# A Helical Binder for the Transcription Antitermination Protein NusB

A tyrosine projects from a helix of Burkholderiales NusB, with leucines, an isoleucine and a phenylalanine nearby and acidic residues around them. All structures and binding effects described for this site are inferred by computation, and none has been observed.

Target sequence: MSENDPKTPAAAPAPGKPAGKGGAKGSKPQPKSSRRRSREAALQGLYEWLLSGADVGVVDAHMREQEGFDKADAAHFDALLHGCIAEAADIDAVLARHVDRRTTDLSPIEHGVLMIGAYELKHCIDIPYKVAINEAVELAKSFGGTDGHKYVNGVLDKAALDLRPVEVAAFRAQRR

Starting binder: MDEKYKIEFFLNLFKRIGKYFYKKFPPSEFSEFDKKFEKLKKKPKPDPEEFYELMQLLEELHRKLR

Predicted complex (target, then binder):
Amino acid sequence: MSENDPKTPAAAPAPGKPAGKGGAKGSKPQPKSSRRRSREAALQGLYEWLLSGADVGVVDAHMREQEGFDKADAAHFDALLHGCIAEAADIDAVLARHVDRRTTDLSPIEHGVLMIGAYELKHCIDIPYKVAINEAVELAKSFGGTDGHKYVNGVLDKAALDLRPVEVAAFRAQRR
Amino acid sequence: MDEKYKIEFFLNLFKRIGKYFYKKFPPSEFSEFDKKFEKLKKKPKPDPEEFYELMQLLEELHRKLR
């Protein structure tokens, strides 16, 4: 049961479409998307970078050598890892407006997740802002501490006002 | 994501980052991380609290380099 799904239920199908789908092969869960795998790989690379300061090219090579990387969206991984590192100061400046501590005092997992979320909000306009936030929350659930995902959600919700003001305003107007 | 993938994610990461910090610190300051990491590697189902303890140790060591 997905109590945290903000989606409005779709309207019923148009007339003339048969209802029941009885006897159909049961749907299987879809494999993790190539973009979600890209975010996970980028997070691991950012964690290494945040702790070690290793060159981005070295971190990139480490991630591409891991088993399963061929299932990731390599272009999206490249954009996230290199983009977050190249724009780290600017991204941290946006995050700093909305966190309750210095970005250097964040856990590296939470910091890396927030950087990915902020980068997607800023640069990946083909990703709806709610989706970008949800994917960051899922990263925090998978790899962060117990309540880290709630923190990530709160920070990115506010950062989205800075980074996607038109889209956020449109979404909020629809919910009035 | 299953628990095994999450465990492998962190073990690989700790191995790489640990080698980096090993070169930067005297053995006495790094030995606690090494001891805990070696214990963690031996467990078939490590306790999540142990991963966070290692992360905190790495974060503390990182602050000393800054």
């Amino acid at each position: 049961m997905s109590e945290n799904d903000p989606k409005t239920p779709a309207a019923a199908p148009a007339p003339g479409k048969p209802a029941g789908k009885g006897g159909a092969k049961g749907s299987k869960p879809q494999p993790k998307s190539s973009r979600r795998r890209s975010r996970e790989a980028a997070l691991q690379g950012l964690y290494e970078w945040l702790l070690s300061g290793a060159d981005v090219g070295v971190v990139d090579a480490h991630m591409r050598e891991q088993e399963g990387f061929d299932k990731a969206d390599a272009a999206h991984f490249d954009a996230l890892l290199h983009g977050c590192i190249a724009e780290a100061a600017d991204i941290d400046a946006v995050l700093a407006r909305h966190v309750d501590r210095r970005t250097t005092d964040l856990s590296p997992i939470e910091h890396g997740v927030l950087m990915i979320g902020a980068y997607e909000l800023k640069h990946c306009i083909d990703i709806p802002y709610k989706v970008a936030i949800n994917e960051a929350v899922e990263l925090a659930k998978s790899f962060g501490g117990t309540d880290g995902h709630k923190y990530v959600n709160g920070v990115l919700d506010k950062a989205a006002l800075d980074l996607r003001p038109v889209e956020v305003a449109a979404f909020r107007a629809q919910r009035r | 994501m299953d628990e095994k993938y999450k465990i492998e994610f962190f073990l690989n990461l700790f191995k790489r980052i640990g080698k980096y910090f090993y070169k930067k610190f005297p053995p006495s300051e790094f030995s606690e991380f090494d001891k805990k990491f070696e214990k963690l590697k031996k467990k078939p189902k490590p306790d999540p609290e142990e991963f966070y303890e290692l992360m905190q140790l790495l974060e503390e060591l990182h602050r000393k380099l800054r």

The 66-residue binder meets the site with its first and third helices. Each variant is compared with its parent, the best design so far. Swapped residues belong to the binder, and the partners they touch belong to the target.

## The two contact helices

The first variant combines Tyr52→Ser and Met55→Ile in helix 3, where the tyrosine covers Gly144 and Gly145 and the methionine meets Ile109. Were the binder to take on both, no appreciable change in binding is predicted. Neither new residue keeps a steady partner, so the original contacts seem dispensable at this stage.

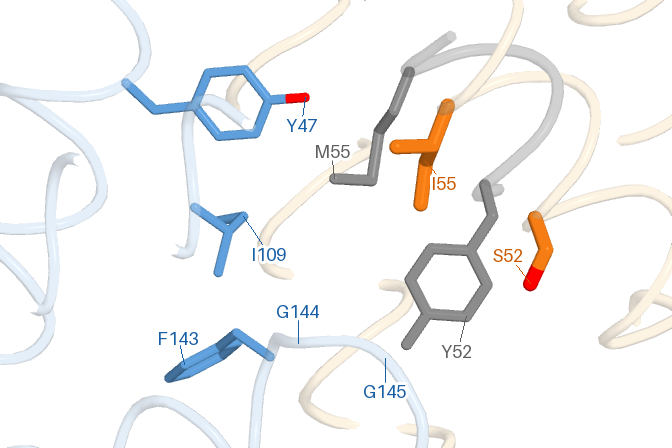
Tyr52→Ser and Met55→Ile near the target's Ile109, Gly144 and Gly145, with old side chains gray, new ones orange and target residues blue. Each close-up shows one of several predicted models, with close polar atoms joined by dashes; a bond that most other predictions lack is treated as absent in the text.

In helix 1, Phe9→Trp alters a ring lying against Gln44 and Phe143, while Arg16→Leu removes a hydrogen bond to Gln44 and a salt bridge with Glu48. Under these swaps the modelled interface becomes stronger, and the variant becomes the parent. The pose shifts, and Trp9 additionally reaches Leu43 and Ile109 and hydrogen-bonds to the backbone of Glu40. Leu16 rests against the target's Gln44, His62 and Met63. The indole, larger than a phenyl ring and able to donate a hydrogen bond, plausibly fits better, though either swap could contribute.

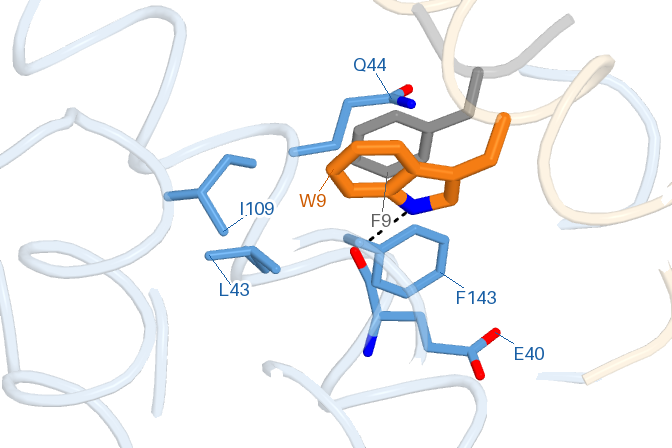
Phe9→Trp among the target's Glu40, Leu43, Gln44, Ile109 and Phe143.

Leu13→Arg, Tyr20→Phe, Phe21→Trp and Leu65→Glu come next. Leu13 touches Gln44 and Tyr47, Tyr20 hydrogen-bonds to Glu48, and Phe21 and Leu65 meet Leu51. Affinity is estimated to be far lower than the parent's. No reliable binding mode emerges. Placing charges against nonpolar surface is a possible cause.

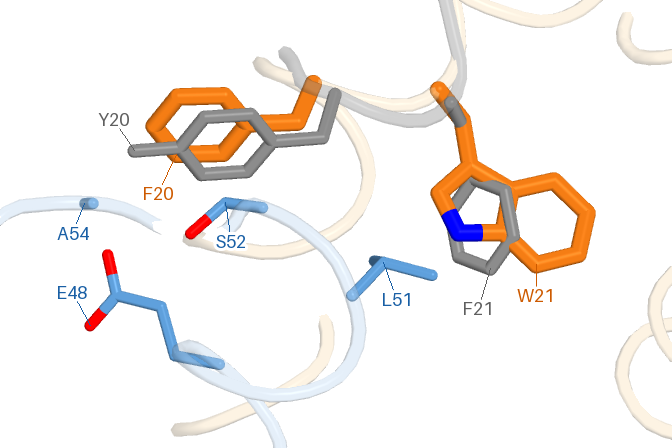
Tyr20→Phe and Phe21→Trp, overlaid on the parent's pose near the target's Glu48, Leu51 and Ser52.

Leu16→Met alone changes the side chain beside the target's Gln44, His62 and Met63. The predicted result is essentially unchanged binding. Methionine keeps the histidine contact and trades the others for Gln66, suggesting some latitude here.

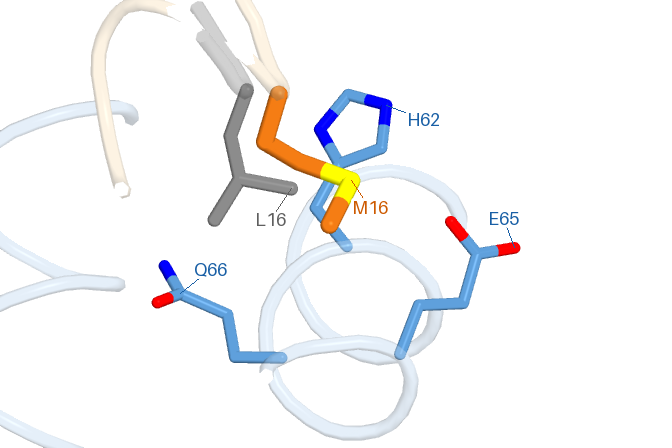
Leu16→Met beside the target's His62 and Gln66, with the parent overlaid on the new pose.

Leu58→Met and Arg66→Met replace a leucine that grazes Tyr47 and an arginine hydrogen-bonded to the backbone of Asp105. The computed interface becomes neither stronger nor weaker. Met58 sits more fully against Tyr47, while Met66 touches Asp105 without the bond. These effects may be small or may cancel.

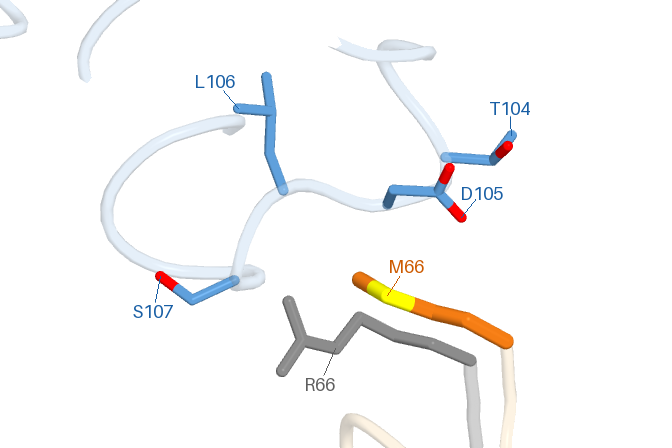
Arg66→Met near the target's Asp105.

## The surface around the target's Gln44 and Tyr47

Trp9→Ile and Leu16→Ile replace the indole spanning Leu43, Ile109 and Phe143 and the leucine beside the target's His62. Estimated affinity falls below the parent's. The pose shifts, Ile9 retains only Gln44 and Phe143, and Ile16 only the histidine. Losing the indole's reach and hydrogen bond is a likely cost.

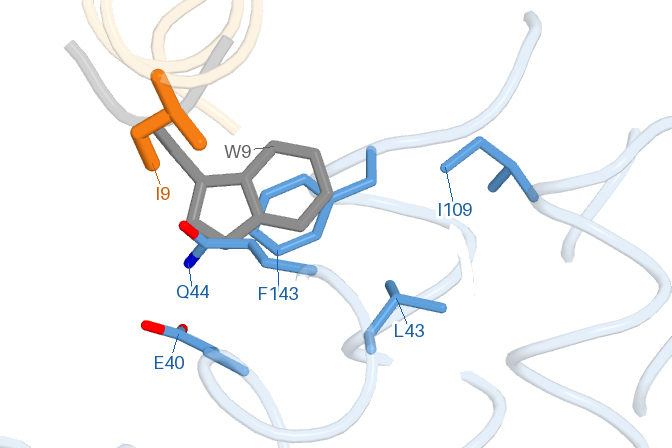
Trp9→Ile among the target's Glu40, Leu43, Gln44, Ile109 and Phe143.

Glu8→Lys and Pro48→Met alter residues without steady partners, and the accompanying Tyr20→Phe removes the hydroxyl bonded to Glu48. Were the binder to adopt them, the expected result would be improved binding, so all three are carried forward. Lys8 forms a salt bridge with Glu67, Phe20 stays against Ser52, and Met48 brushes Ser142. The binder's Met55 also settles against Tyr47 and Ile109. Charge complementarity may help, but no swap is tested alone.

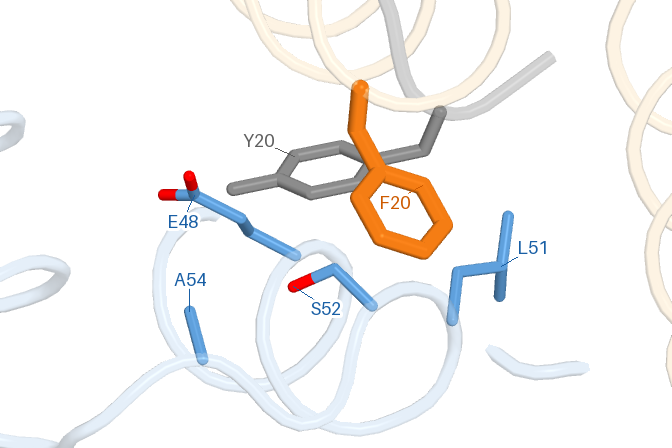
Tyr20→Phe near the target's Glu48, Leu51 and Ser52.

Met55→Asp puts a carboxylate in place of that methionine between Tyr47 and Ile109. Under this swap the interface is predicted to weaken. Aspartate hydrogen-bonds to Tyr47 but loses Ile109, and the bond probably cannot repay the cost of stripping water from a charge.

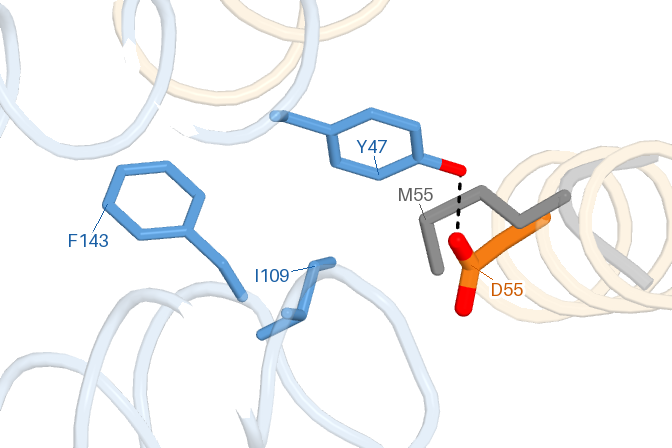
Met55→Asp beside the target's Tyr47 and Ile109.

Met48→Tyr and Tyr52→Asp change residues lying near Ser142 and against Gly145, respectively. Affinity is estimated to be lower than the parent's. Neither newcomer finds a steady partner, and in the shifted pose the binder's Lys6 loses Phe143 and its bond to Ser142. Since serine was tolerated at position 52 earlier, the new charge or the bulk at 48 may matter more than the missing ring.

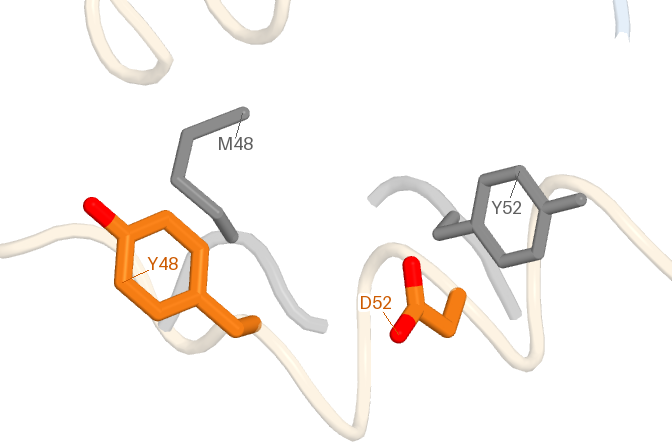
Met48→Tyr and Tyr52→Asp, with the parent overlaid on the new pose and no target residue close enough to draw.

Trp9→Ile returns with Leu13→Val, Leu16→Tyr and Glu59→His. Besides the indole's contacts, these affect Leu13 against Gln44 and Tyr47, Leu16 against the target's Glu48 and His62, and Glu59 against Ser107 and Pro108. A loss of binding is predicted. Tyr16 hydrogen-bonds to Glu65 and His59 to Tyr47, but Ile9 misses Leu43, Ile109 and Phe143, and the binder's Tyr5 leaves Arg37 and Glu40. The new bonds apparently cannot replace that packing.

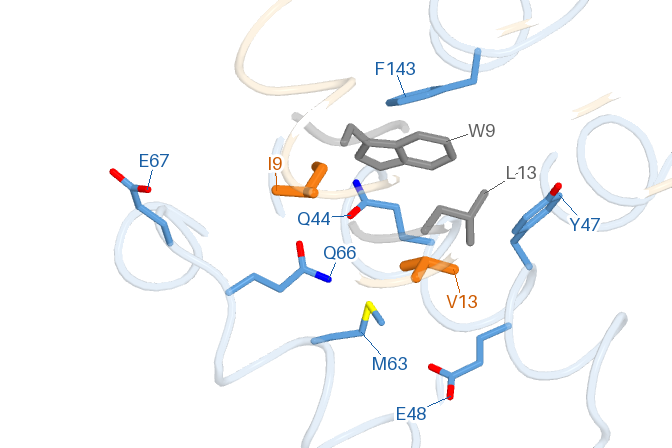
Trp9→Ile and Leu13→Val near the target's Gln44, Tyr47, Gln66 and Phe143.

## From the target's Phe143 to Leu51

Lys6→Glu reverses a charge beside Ser142 and Phe143, while Ile17→Phe enlarges a residue nestled among Tyr47, Glu48 and Leu51. The modelled interface becomes much weaker. Glu6 keeps both neighbours, but Phe17 holds only Leu51. The ring may fit poorly, and the added negative charge may be unwelcome on this acidic face.

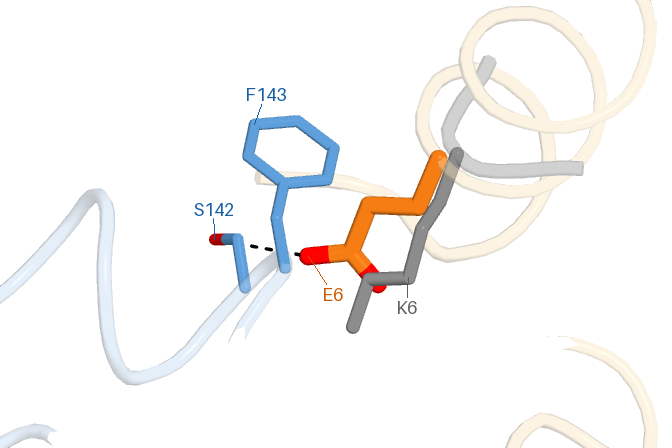
Lys6→Glu beside the target's Ser142 and Phe143.

The next variant carries Tyr5→Glu, Leu13→Met, Leu16→Ile and Tyr52→Phe. In the parent, Tyr5 meets Arg37 and Glu40, Leu13 meets Gln44 and Tyr47, Leu16 meets the target's Glu48 and His62, and Tyr52 covers Gly145. Estimated affinity exceeds the parent's, and the set is retained. Glu5 forms salt bridges with Lys32 and Arg37, Phe52 extends over Gly144, and Met13 and Ile16 preserve their predecessors' contacts. Pairing with this basic patch is a plausible contribution. The tolerance of Ile16 also points to Trp9→Ile as the liability in their earlier combination.

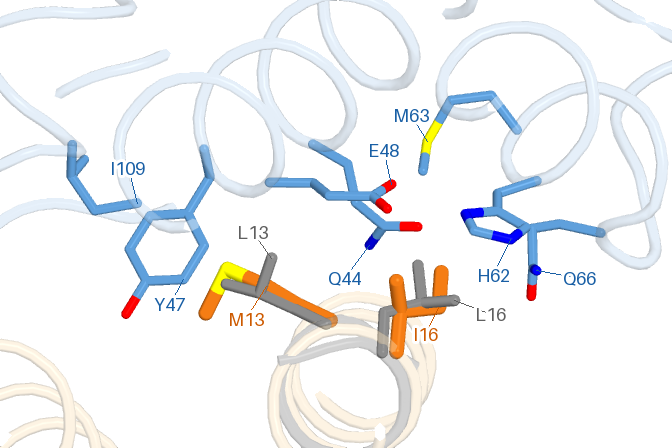
Leu13→Met and Leu16→Ile near the target's Gln44, Tyr47, Glu48 and His62.

Met55→Asp is tried on this parent, where methionine still spans Tyr47 and Ile109. The predicted result is a large loss of binding. Aspartate again hydrogen-bonds to Tyr47, but the nonpolar contacts vanish and the binder's Trp9 also loses Ile109. A charge here appears to disturb the surrounding packing.

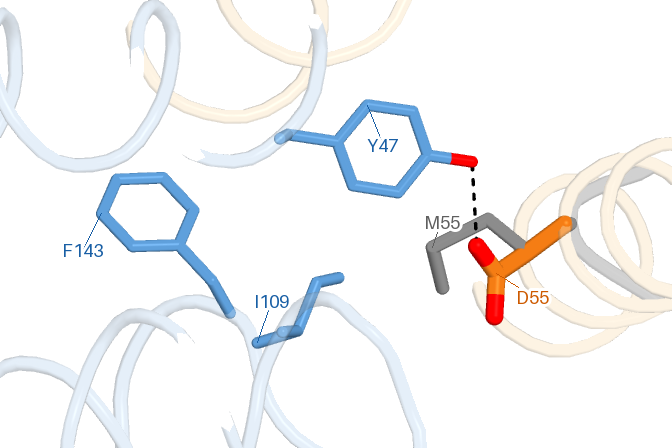
Met55→Asp in the updated parent, near the target's Tyr47, Ile109 and Phe143.

## Helix 3 and its flanking loops

Asp47→Thr changes a loop residue with no steady target partner. Under this swap the computed interface becomes stronger, and the variant becomes the parent. Threonine has no steady partner either, so contacts do not explain the gain.

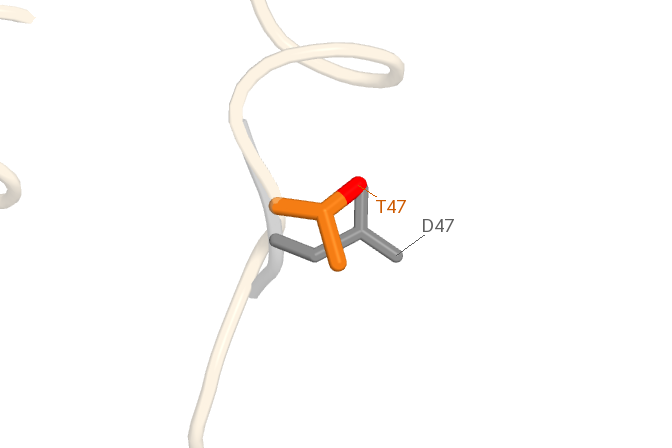
Asp47→Thr, with no target residue close enough to draw.

Glu5→Gln, Lys6→Ala, Met55→Val and Glu59→Leu together alter the salt bridge to Arg37 and the contacts with Ser142 and Phe143, Tyr47 and Ile109, and Pro108, respectively. Affinity is estimated to be far below the parent's. The binder has no dependable placement, perhaps because several supports are trimmed at once.

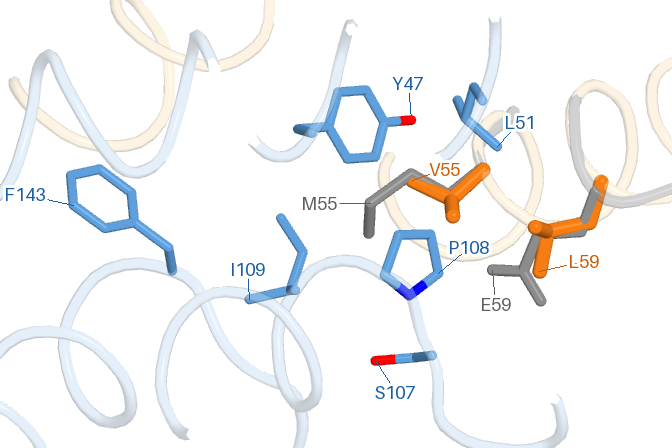
Met55→Val and Glu59→Leu near the target's Tyr47, Pro108 and Ile109.

Ile16→Val, Phe52→Tyr, Glu59→Ala and Leu65→Glu follow. Ile16 touches the target's Glu48 and His62, Phe52 the glycine pair and Glu59 Pro108, while Leu65 has no steady partner. Were the binder to take these on, a large loss of binding would be expected. Yet the old partners remain, and Tyr52 adds hydrogen bonds to Ser107 and Glu110. Elsewhere the binder's Met48 leaves Phe143 and its Leu58 leaves Tyr47, but the contacts scarcely account for so large a drop.

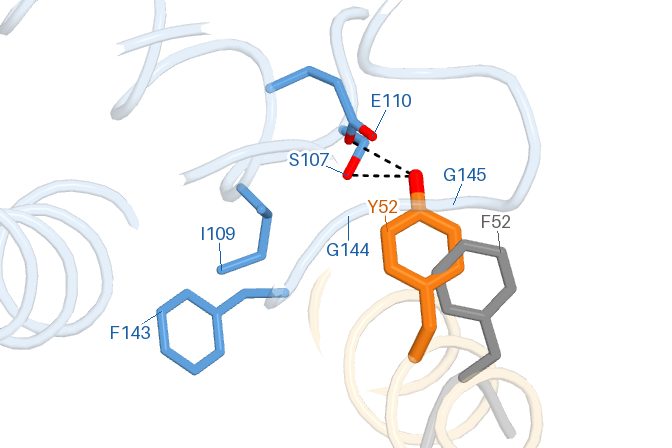
Phe52→Tyr among the target's Ser107, Glu110, Gly144 and Gly145.

Trp9→Ile is combined with Phe20→His, Met55→Asn and His62→Lys. The indole spans Leu43, Ile109 and Phe143, Phe20 meets Ser52, Met55 meets Tyr47 and Ile109, and the binder's His62 bonds to the backbone of Leu51. The interface is predicted to become much weaker. His20, Asn55 and Lys62 hydrogen-bond to Glu48, Tyr47 and the Leu50 backbone, respectively, but neither Ile9 nor Asn55 reaches Ile109. Again, polar bonds seem a poor exchange for nonpolar packing.

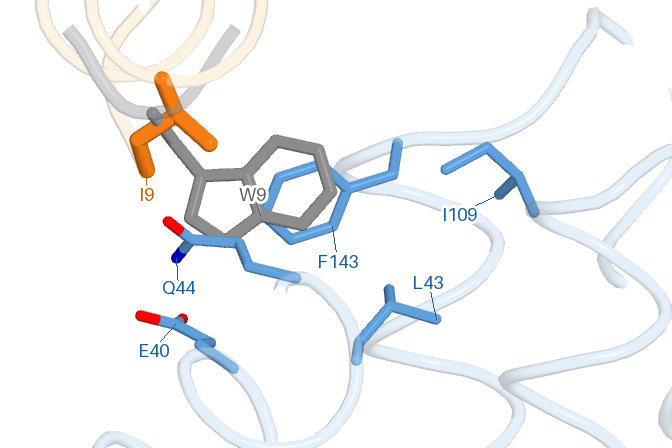
Trp9→Ile in the four-swap variant, near the target's Leu43, Gln44, Ile109 and Phe143.

## The interface as a whole

The best design is the Asp47→Thr variant, with a confidently modelled interface and predicted binding far better than the starting binder's.

Final binder: MDEKEKIKWFLNMFKIIGKFFYKKFPPSEFSEFDKKFEKLKKKPKPTMEEFFELMQLLEELHRKLR

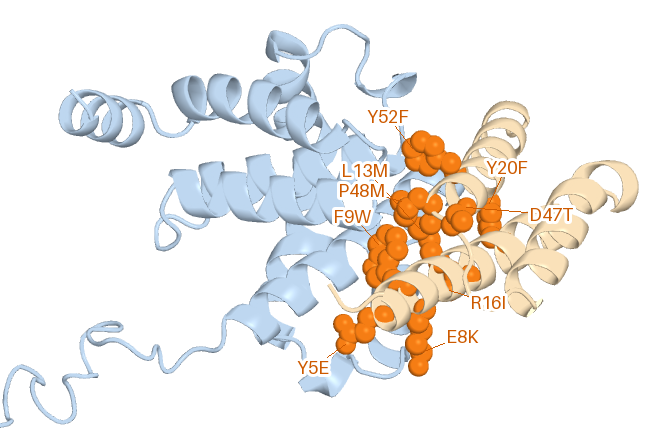
The final complex, with the target pale blue, the binder pale orange and side chains that differ from the start shown as orange spheres.

The predictions favor a nonpolar centre. Tryptophan at binder position 9 reaches the target's Leu43, Ile109 and Phe143 while bonding to the Glu40 backbone, and methionine at 55 spans Tyr47 and Ile109. Leucine or methionine at 13 and isoleucine at 17 cover Tyr47, while position 16 accepts leucine, methionine or isoleucine. At the rim, the favored design pairs Glu5 with the target's Arg37 and Lys8 with Glu67, keeps Lys6 beside Phe143, and lays Phe52 over the glycine pair, although these choices were tested only in combinations.

The clearest change to avoid is aspartate at 55. Isoleucine at 9 and glutamate at 65 also appear only in variants with weaker predicted binding. Overall, the predictions favor preserving close nonpolar packing over trading it for extra hydrogen bonds.